# Fitting a nanobody to a DUF4440 protein

The target is a DUF4440 domain-containing protein from Lactobacillales: MMTIQETSQAIKEAILANDMTAVDYLVADNARFVHMGITFDKASEFEVFNTKKFIYKSIEVAKESVEDYGNTAIIYRKLKLTAVVNGNEVTNPFVVSEVFTRQSGDSWQMVASTYTRIAADFDDYQLL

The starting binder is a nanobody of 112 residues: EVQLVESGGGLVQAGGSLRLSCVASGITDGLQFAAWYRQPPGNERDWVATILVDVTRYADSVKGRFTVSRDNAKNTLYLQMNSLEPEDTATYYCWDYLHDIWGQGTLVTVSS

The predicted pose of the binder on its target:
Amino acid sequence: MMTIQETSQAIKEAILANDMTAVDYLVADNARFVHMGITFDKASEFEVFNTKKFIYKSIEVAKESVEDYGNTAIIYRKLKLTAVVNGNEVTNPFVVSEVFTRQSGDSWQMVASTYTRIAADFDDYQLL
Amino acid sequence: EVQLVESGGGLVQAGGSLRLSCVASGITDGLQFAAWYRQPPGNERDWVATILVDVTRYADSVKGRFTVSRDNAKNTLYLQMNSLEPEDTATYYCWDYLHDIWGQGTLVTVSS
Repeated sequence: MMTIQETSQAIKEAILANDMTAVDYLVADNARFVHMGITFDKASEFEVFNTKKFIYKSIEVAKESVEDYGNTAIIYRKLKLTAVVNGNEVTNPFVVSEVFTRQSGDSWQMVASTYTRIAADFDDYQLL
Repeated sequence: EVQLVESGGGLVQAGGSLRLSCVASGITDGLQFAAWYRQPPGNERDWVATILVDVTRYADSVKGRFTVSRDNAKNTLYLQMNSLEPEDTATYYCWDYLHDIWGQGTLVTVSS
């Protein structure tokens, strides 16, 4: 059985490999994704990866916190994401939250993620 | 130097139309995650519309009247404003989220 952290790592590795079939297995069908205050459903989020409008190149995690509530868990990360967006490479600082729920058989699926761009100096920003 | 420059503001009568432009220079991939904001005189800056690649969202006050679009070849974001009302009077700003850059604004005045 994968832990919460192992499930999250598998999602990150699959996105970096552009293996959206692997991501699909680990993400709930009713999952929600928030960017710039806009909520995307799973199909819309996956479409930007499947059409290669977004290609993740690297994820540099500076700090991580895991909050485990039993059947629900939340992972917070302070990170820099390097991505290719419509053919152009950019690096951006984020706090990312990922929300997981426990499934039958003690596996986990992601039900939500939220990307919040860090406006302050990255090195000075306190995750918690 | 990376800059966003808005244009197309001006004086228009209620019921009229304007198209605002926001041109990104110094970058070739600008305005992929972008938004329009407006600041009415003496008030806070309010969200108007967002474009995230191909996805658009609008404030309730402008739905059905305003349309955001992007021309990638011209590195330009547009705001088409129809059926303008006096409460649409504001300085309009564009914002490039991924580069965290704001334009200087363009004034729209809607007279009754």

Numbering runs sequentially along each chain, without an antibody numbering scheme. All structures and binding effects here come from computer models, and none is measured.

The site centres on the target's Met36, Ile38, Phe40 and Phe54, a greasy surface bordered by polar residues. At the start, the binder's CDR2 loop covers Ile38 and Phe40 and reaches Lys53, CDR1 lies toward Val85 and Asn88, and CDR3 meets Asn92, Phe94 and Arg117. All three loops touch Met36. Every replacement below is in the binder, and each variant is built on the best design so far, the current lead.

## p.Asp29Gly

What is the expected affinity change for p.Asp29Gly? An increase, so this becomes the current lead. In CDR1, Asp29 rests against the target's Asn88 and Val90, whereas glycine only grazes Asn88. Removing a charge with no salt-bridge partner may help, as may glycine's backbone freedom.

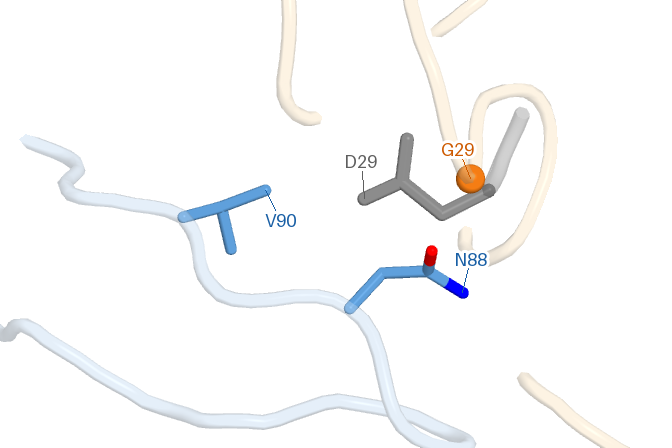
Position 29 in p.Asp29Gly, with the old side chain gray, the new residue orange and the target's Asn88 and Val90 blue. These views use one predicted model apiece and draw its polar contacts as dashes; the text follows the consensus of the predictions, so the two can differ.

## p.Asp54Thr

Does p.Asp54Thr retain, exceed or fall short of the current lead's predicted binding? It falls far short. Asp54 in CDR2 forms a salt bridge with the target's Lys53, which neutral threonine cannot do. The variant has no reliable pose, but that lost pairing is a plausible cause.

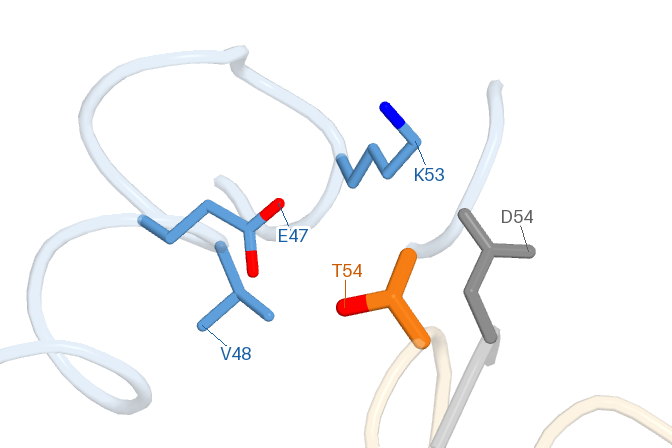
The p.Asp54Thr replacement near the target's Glu47, Val48 and Lys53.

## p.Gly29Lys and p.Leu98Ser

Would the binder bind better or worse after p.Gly29Lys and p.Leu98Ser? Much worse, the model suggests. Lysine puts a long, charged chain where glycine skims the target's Asn88, and serine removes the CDR3 leucine's bulk from beside Asn92. Either could be responsible, and no dependable pose emerges.

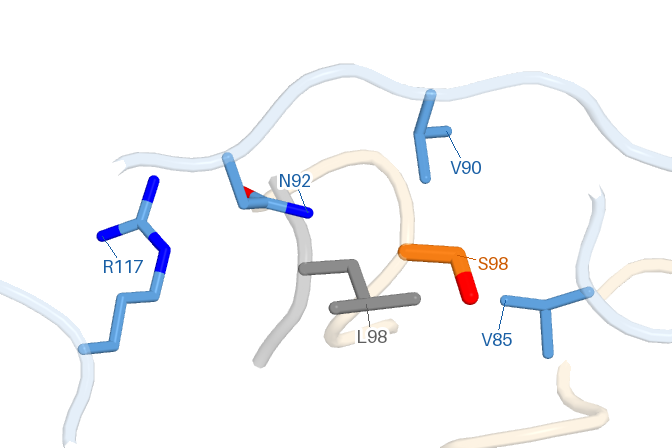
The p.Leu98Ser replacement with the target's Val85, Val90, Asn92 and Arg117.

## p.Leu52Tyr and p.Tyr97Trp

Do p.Leu52Tyr and p.Tyr97Trp help or hurt? They hurt predicted binding badly. Leu52 in CDR2 nestles among the target's His35, Met36, Ile38 and Phe40, while Tyr97 in CDR3 lies against Met36 and hydrogen-bonds with Arg117. Enlarging both may crowd the interface, though the pose is too uncertain to tell.

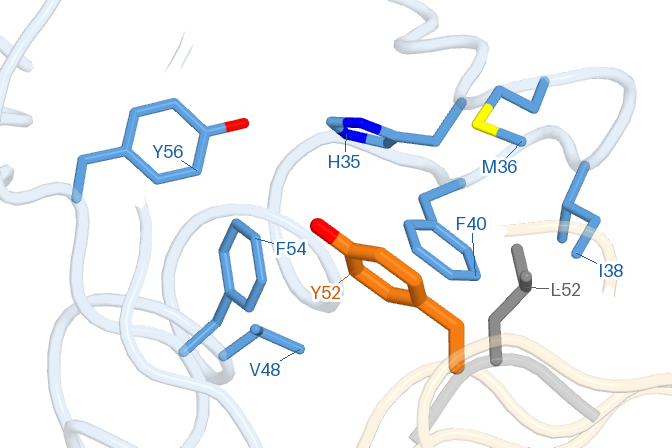
The p.Leu52Tyr replacement among the target's His35, Met36, Ile38 and Phe40.

## p.Thr28Arg and p.Ala34His

How is affinity expected to change with p.Thr28Arg and p.Ala34His? It drops sharply. These small CDR1 residues only brush the target, Thr28 at Asn88 and Ala34 at Met36. Both replacements demand more room, but without a credible pose neither can be singled out.

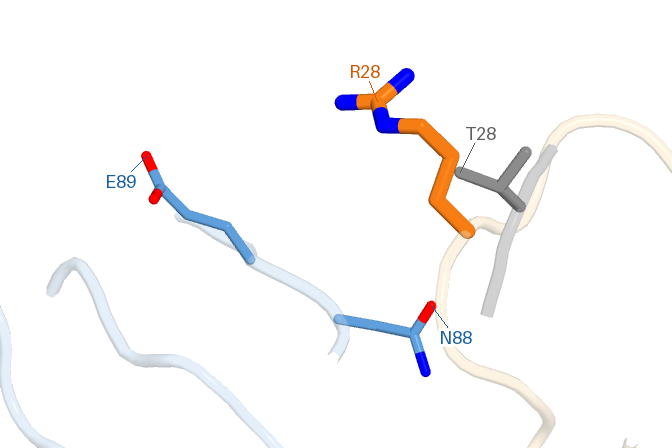
The p.Thr28Arg replacement, laid onto the earlier design's pose, near the target's Asn88 and Glu89.

## p.Phe33Tyr

Does p.Phe33Tyr match, beat or trail the current lead? It trails in predicted binding. Phe33 in CDR1 sits against the target's Met36, Phe54 and Val85. The variant's placement is uncertain, but its added hydroxyl probably suits these nonpolar neighbours poorly.

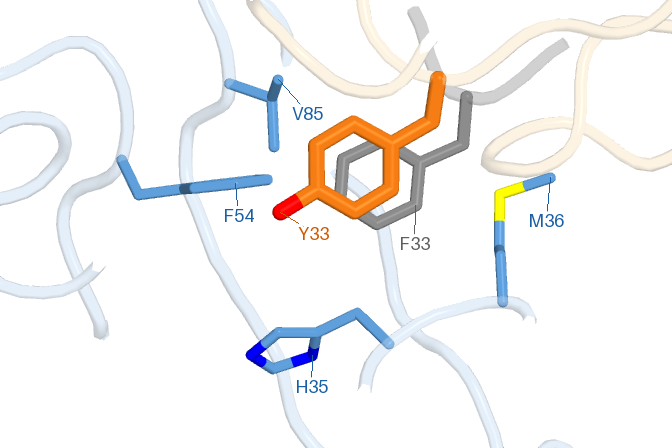
The p.Phe33Tyr replacement beside the target's Met36, Phe54 and Val85.

## p.Gly29Asp and p.Arg57Gln

Is binding better or worse after p.Gly29Asp and p.Arg57Gln? Worse, by prediction. Asp29 returns to the target's Asn88, and Gln57 in CDR2 leans on Ile38 as arginine did. Elsewhere, the binder's Leu52 loses His35 and its Leu98 loses Asn92. Undoing the earlier gain from glycine could be explanation enough, leaving glutamine's effect unclear.

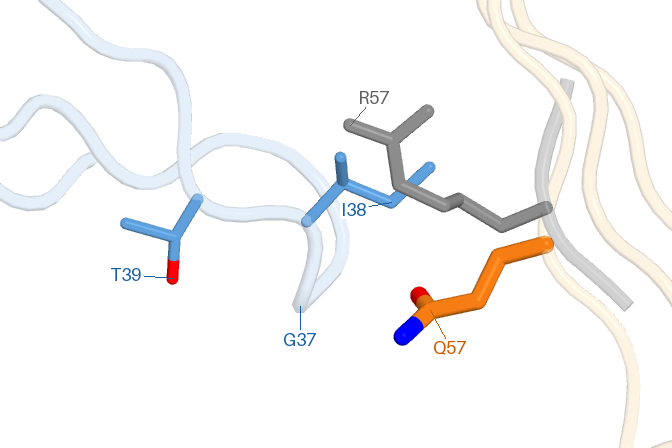
The p.Arg57Gln replacement beside the target's Gly37, Ile38 and Thr39.

## p.Leu52Arg and p.Asp100Asn

Do p.Leu52Arg and p.Asp100Asn help or hurt? They help predicted binding greatly, and both enter the current lead. Arg52 gives up leucine's contact with the target's Met36 and Ile38, but packs against Phe40 and Val48, hydrogen-bonds to His35 and forms a salt bridge with Glu45. In CDR3, Asn100 still touches Arg117 but lacks aspartate's salt bridge to it. Reaching the polar edge of the greasy patch is an appealing explanation, although the two replacements are not tested separately.

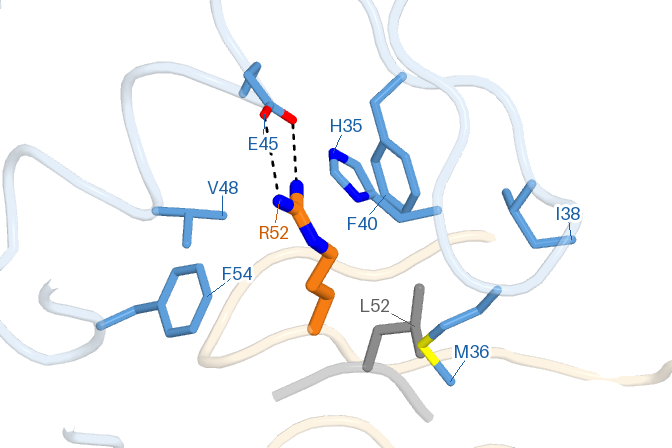
The p.Leu52Arg replacement among the target's His35, Phe40, Glu45 and Val48.

## p.Arg52Tyr

What affinity change is expected from p.Arg52Tyr? A large decrease. Tyrosine packs against the target's His35, Met36 and Phe40, but arginine's bonds to His35 and Glu45 vanish, along with its Val48 contact. In this setting, packing apparently cannot make up for those polar links.

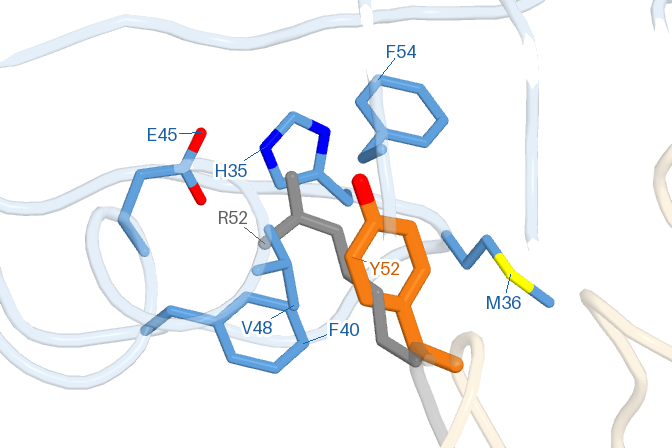
The p.Arg52Tyr replacement with the target's His35, Met36, Phe40 and Glu45.

## p.Val53Tyr and p.Leu98Ile

Does a variant with p.Val53Tyr and p.Leu98Ile keep up with the current lead? Its predicted binding falls far behind. Val53 in CDR2 fits against the target's Val48 and Lys53, while Leu98 now covers Val85 and Val90 and bonds to Asn92 through its backbone. Tyrosine's bulk or isoleucine's branching near the backbone could disrupt this fit, but no trustworthy pose shows which.

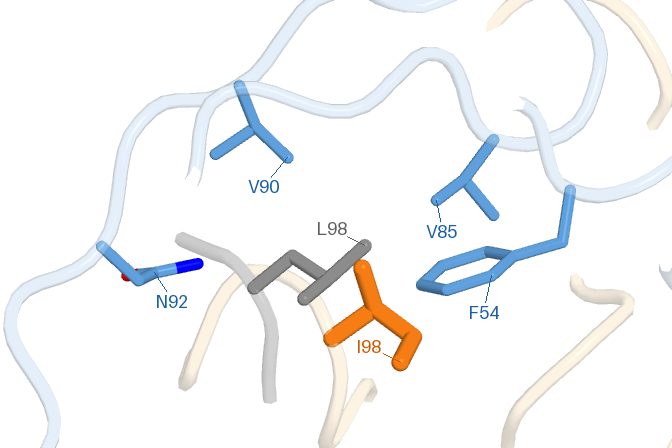
The p.Leu98Ile replacement near the target's Val85, Val90 and Asn92.

## p.Thr28Ser and p.Phe33Leu

Would binding be better or worse with p.Thr28Ser and p.Phe33Leu? Better, the model says, and the current lead takes both. Ser28 touches the target's Asn88 without threonine's hydrogen bond, and Leu33 keeps phenylalanine's partners, Met36 and Phe54. The binder's Val53 gains contact with Thr51, and its Tyr97 gains a backbone hydrogen bond to Arg117. Together, the smaller side chains may let the loops settle more comfortably.

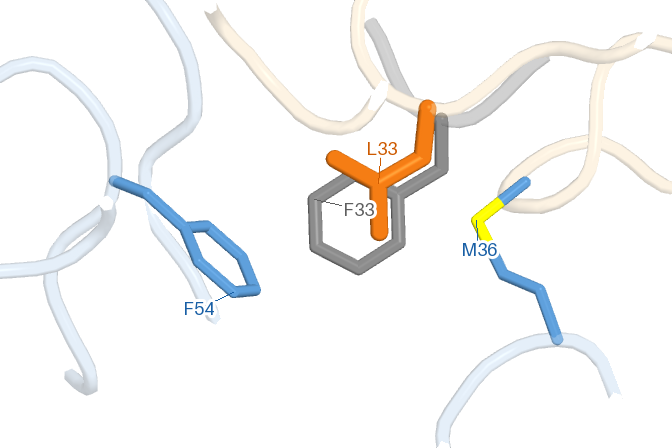
The p.Phe33Leu replacement against the target's Met36 and Phe54.

## p.Ile51Val and p.Tyr97Arg

Do p.Ile51Val and p.Tyr97Arg help or hurt? They are predicted to hurt severely, and the pose becomes unreliable. Ile51 in CDR2 hardly reaches the target's Met36, whereas Tyr97 packs against Met36, Phe94 and Arg117. Swapping that ring for a positive charge beside the target's own arginine is the likelier problem, though valine may contribute.

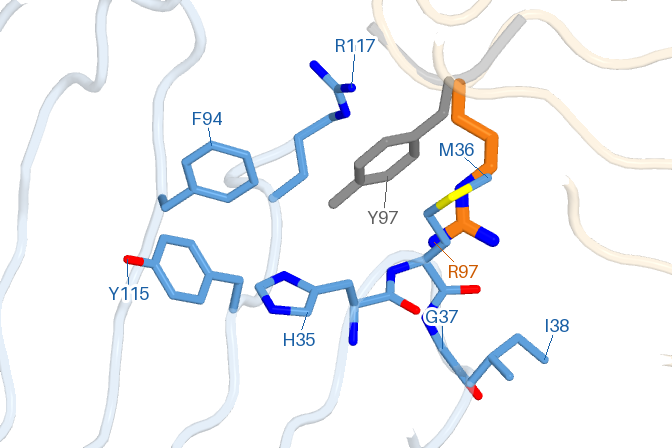
The p.Tyr97Arg replacement, laid onto the earlier design's pose, near the target's Met36, Phe94 and Arg117.

## p.Tyr97Phe and p.Asn100Ser

What should p.Tyr97Phe and p.Asn100Ser do to affinity? The prediction is a steep fall. Phe97 keeps tyrosine's packing but loses the backbone hydrogen bond to the target's Arg117, which Ser100, like asparagine here, only skims. The binder's Arg52 and Val53 also shed contacts. The missing hydroxyl might alter how CDR3 sits, but these changes only partly explain so large a loss.

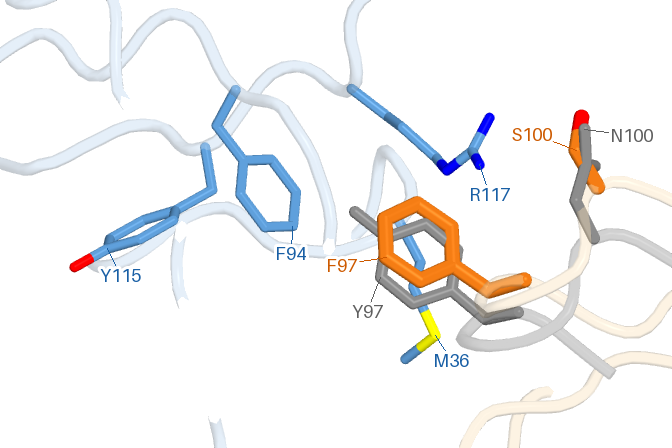
The p.Tyr97Phe and p.Asn100Ser replacements with the target's Met36, Phe94, Tyr115 and Arg117.

## p.Tyr97Trp and p.Leu98Tyr

Do p.Tyr97Trp and p.Leu98Tyr preserve, improve or weaken binding? They weaken it greatly in the model. Trp97 keeps tyrosine's contacts with the target's Met36, Phe94 and Arg117. Tyr98 keeps leucine's and adds packing on Asn92 and a hydrogen bond to the Val90 backbone. The contacts do not explain this result, a reminder that more contact need not mean a better design.

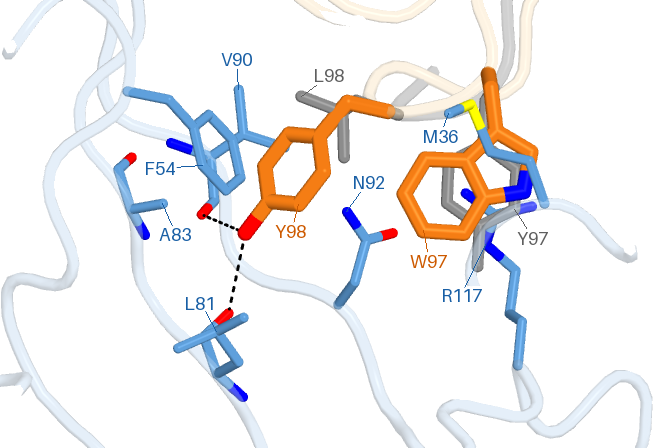
The p.Tyr97Trp and p.Leu98Tyr replacements near the target's Met36, Val90, Asn92 and Arg117.

## p.Leu33Phe and p.Arg52Leu

Is the binder better or worse off with p.Leu33Phe and p.Arg52Leu? Far worse in predicted binding. Phe33 meets the target's Met36 and Phe54 just as leucine does. Leu52 returns to Met36 and Ile38 but cannot bond to His35 or Glu45. This fits the idea that position 52 benefits from polar partners, although both reversions may count.

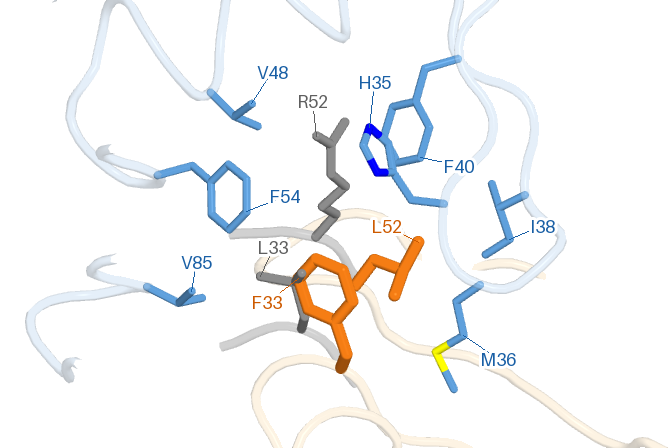
The p.Leu33Phe and p.Arg52Leu replacements among the target's His35, Met36, Phe40 and Phe54.

## p.Gln32Asn and p.Arg57Tyr

Do p.Gln32Asn and p.Arg57Tyr help or hurt? They hurt considerably, according to the model. In CDR1, Asn32 gains a hydrogen bond to the target's Asn86 but loses Val85. Arg57 in the current lead lies over Ile38 and Phe40, with a salt bridge to Asp41 and a hydrogen bond to Ser44; tyrosine keeps only Phe40. The binder's Arg52 also loses His35, so a weakened CDR2 polar network may be involved.

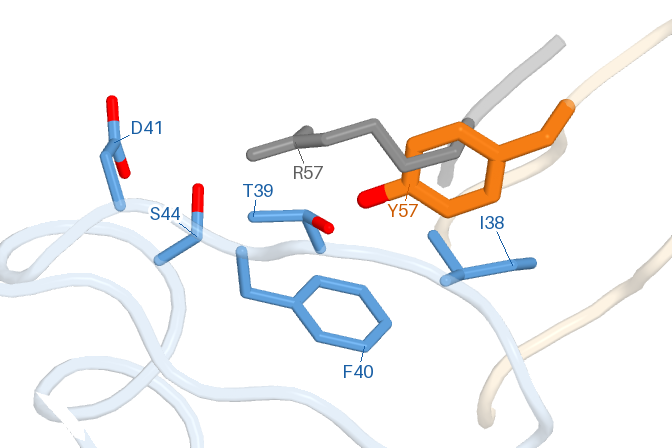
The p.Arg57Tyr replacement near the target's Ile38, Phe40, Asp41 and Ser44.

## p.Arg52Tyr and p.Arg57Lys

What is the expected affinity change for p.Arg52Tyr with p.Arg57Lys? An increase, and both join the current lead. Tyr52 gives up arginine's salt bridge but hydrogen-bonds to the target's His35 and Glu45, while packing against Met36, Phe40, Val48 and Phe54. Lys57 stays over Ile38 and Phe40, trading links to Asp41 and Ser44 for a hydrogen bond to the Thr39 backbone.

Tested alone earlier, Tyr52 lacks these hydrogen bonds. Lys57, or the Ser28 and Leu33 acquired since, may let it sit differently.

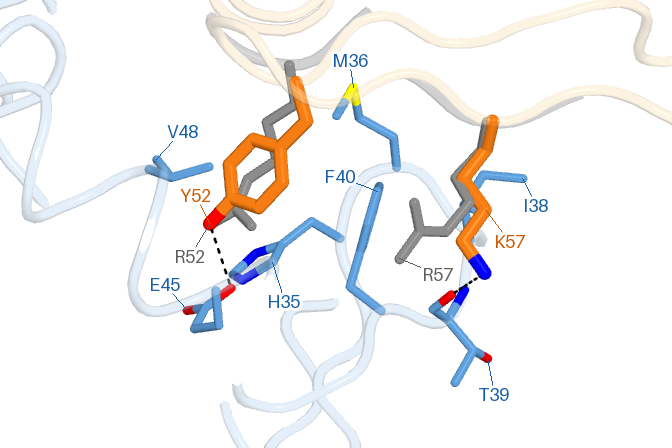
The p.Arg52Tyr and p.Arg57Lys replacements with the target's His35, Thr39, Phe40 and Glu45.

## p.Ser28Thr and p.Val53Phe

Does the variant with p.Ser28Thr and p.Val53Phe hold, exceed or fall below the current lead's predicted binding? It falls far below. Thr28 keeps serine's backbone bond to the target's Asn88 and adds a side-chain bond. Phe53 extends valine's contacts with Val48, Lys53 and Phe54 to Val85. However, the binder's Leu33 loses Phe54 and its Tyr52 loses the His35 hydrogen bond. The larger ring may displace its neighbours, though threonine cannot be cleared.

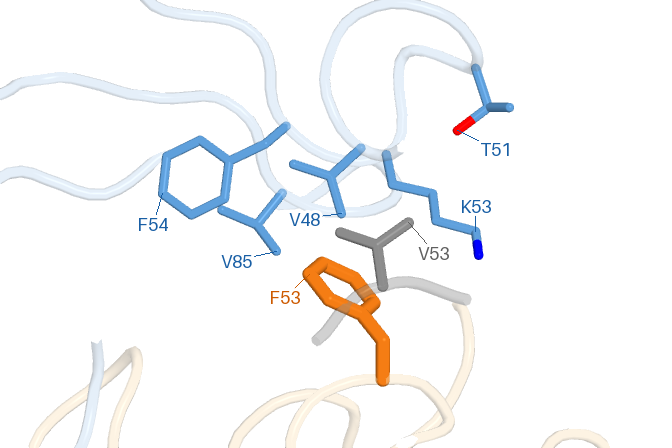
The p.Val53Phe replacement among the target's Val48, Lys53, Phe54 and Val85.

## The resulting design

The best design overall carries p.Thr28Ser, p.Asp29Gly, p.Phe33Leu, p.Leu52Tyr, p.Arg57Lys and p.Asp100Asn. It has a confidently modelled interface and is predicted to bind far better than the starting nanobody.

Its sequence is: EVQLVESGGGLVQAGGSLRLSCVASGISGGLQLAAWYRQPPGNERDWVATIYVDVTKYADSVKGRFTVSRDNAKNTLYLQMNSLEPEDTATYYCWDYLHNIWGQGTLVTVSS

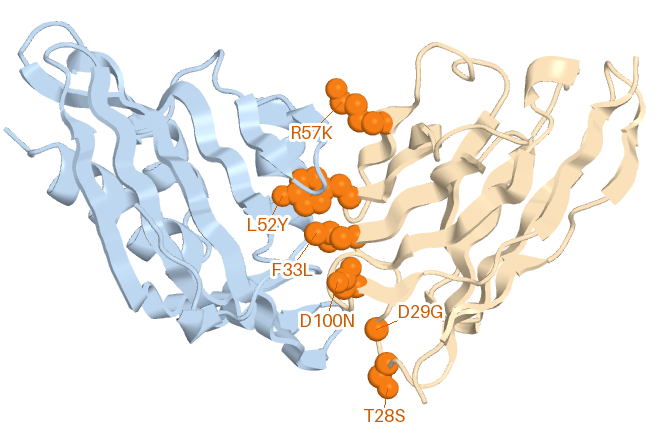
The whole final complex, with the target pale blue, the binder pale orange and side chains that differ from the start as orange spheres.

## What this target wants

The predictions favor nonpolar cover for the target's Met36 and Phe54, anchored by polar bonds around the edge. Binder position 52 does best when it both packs and bonds to His35 and Glu45, as arginine does and tyrosine can in the right surroundings. Position 54 favors aspartate opposite Lys53. Position 57 appears to suit a long, positive side chain lying over Ile38 and Phe40.

In CDR1, the favored designs have small residues at 28 and 29 and leucine at 33. In CDR3, they keep Tyr97 against the target's Met36, Phe94 and Arg117, and Leu98 over Val85 and Val90. Every variant altering either fares much worse, though each also carries a second replacement.

The predictions discourage neutralizing the binder's Asp54, adding a hydroxyl to a ring at 33 and, less certainly, putting an aromatic ring at 53. Extra bulk or contact alone is a poor guide: the favored side chains fit while letting their neighbours keep hold of the target.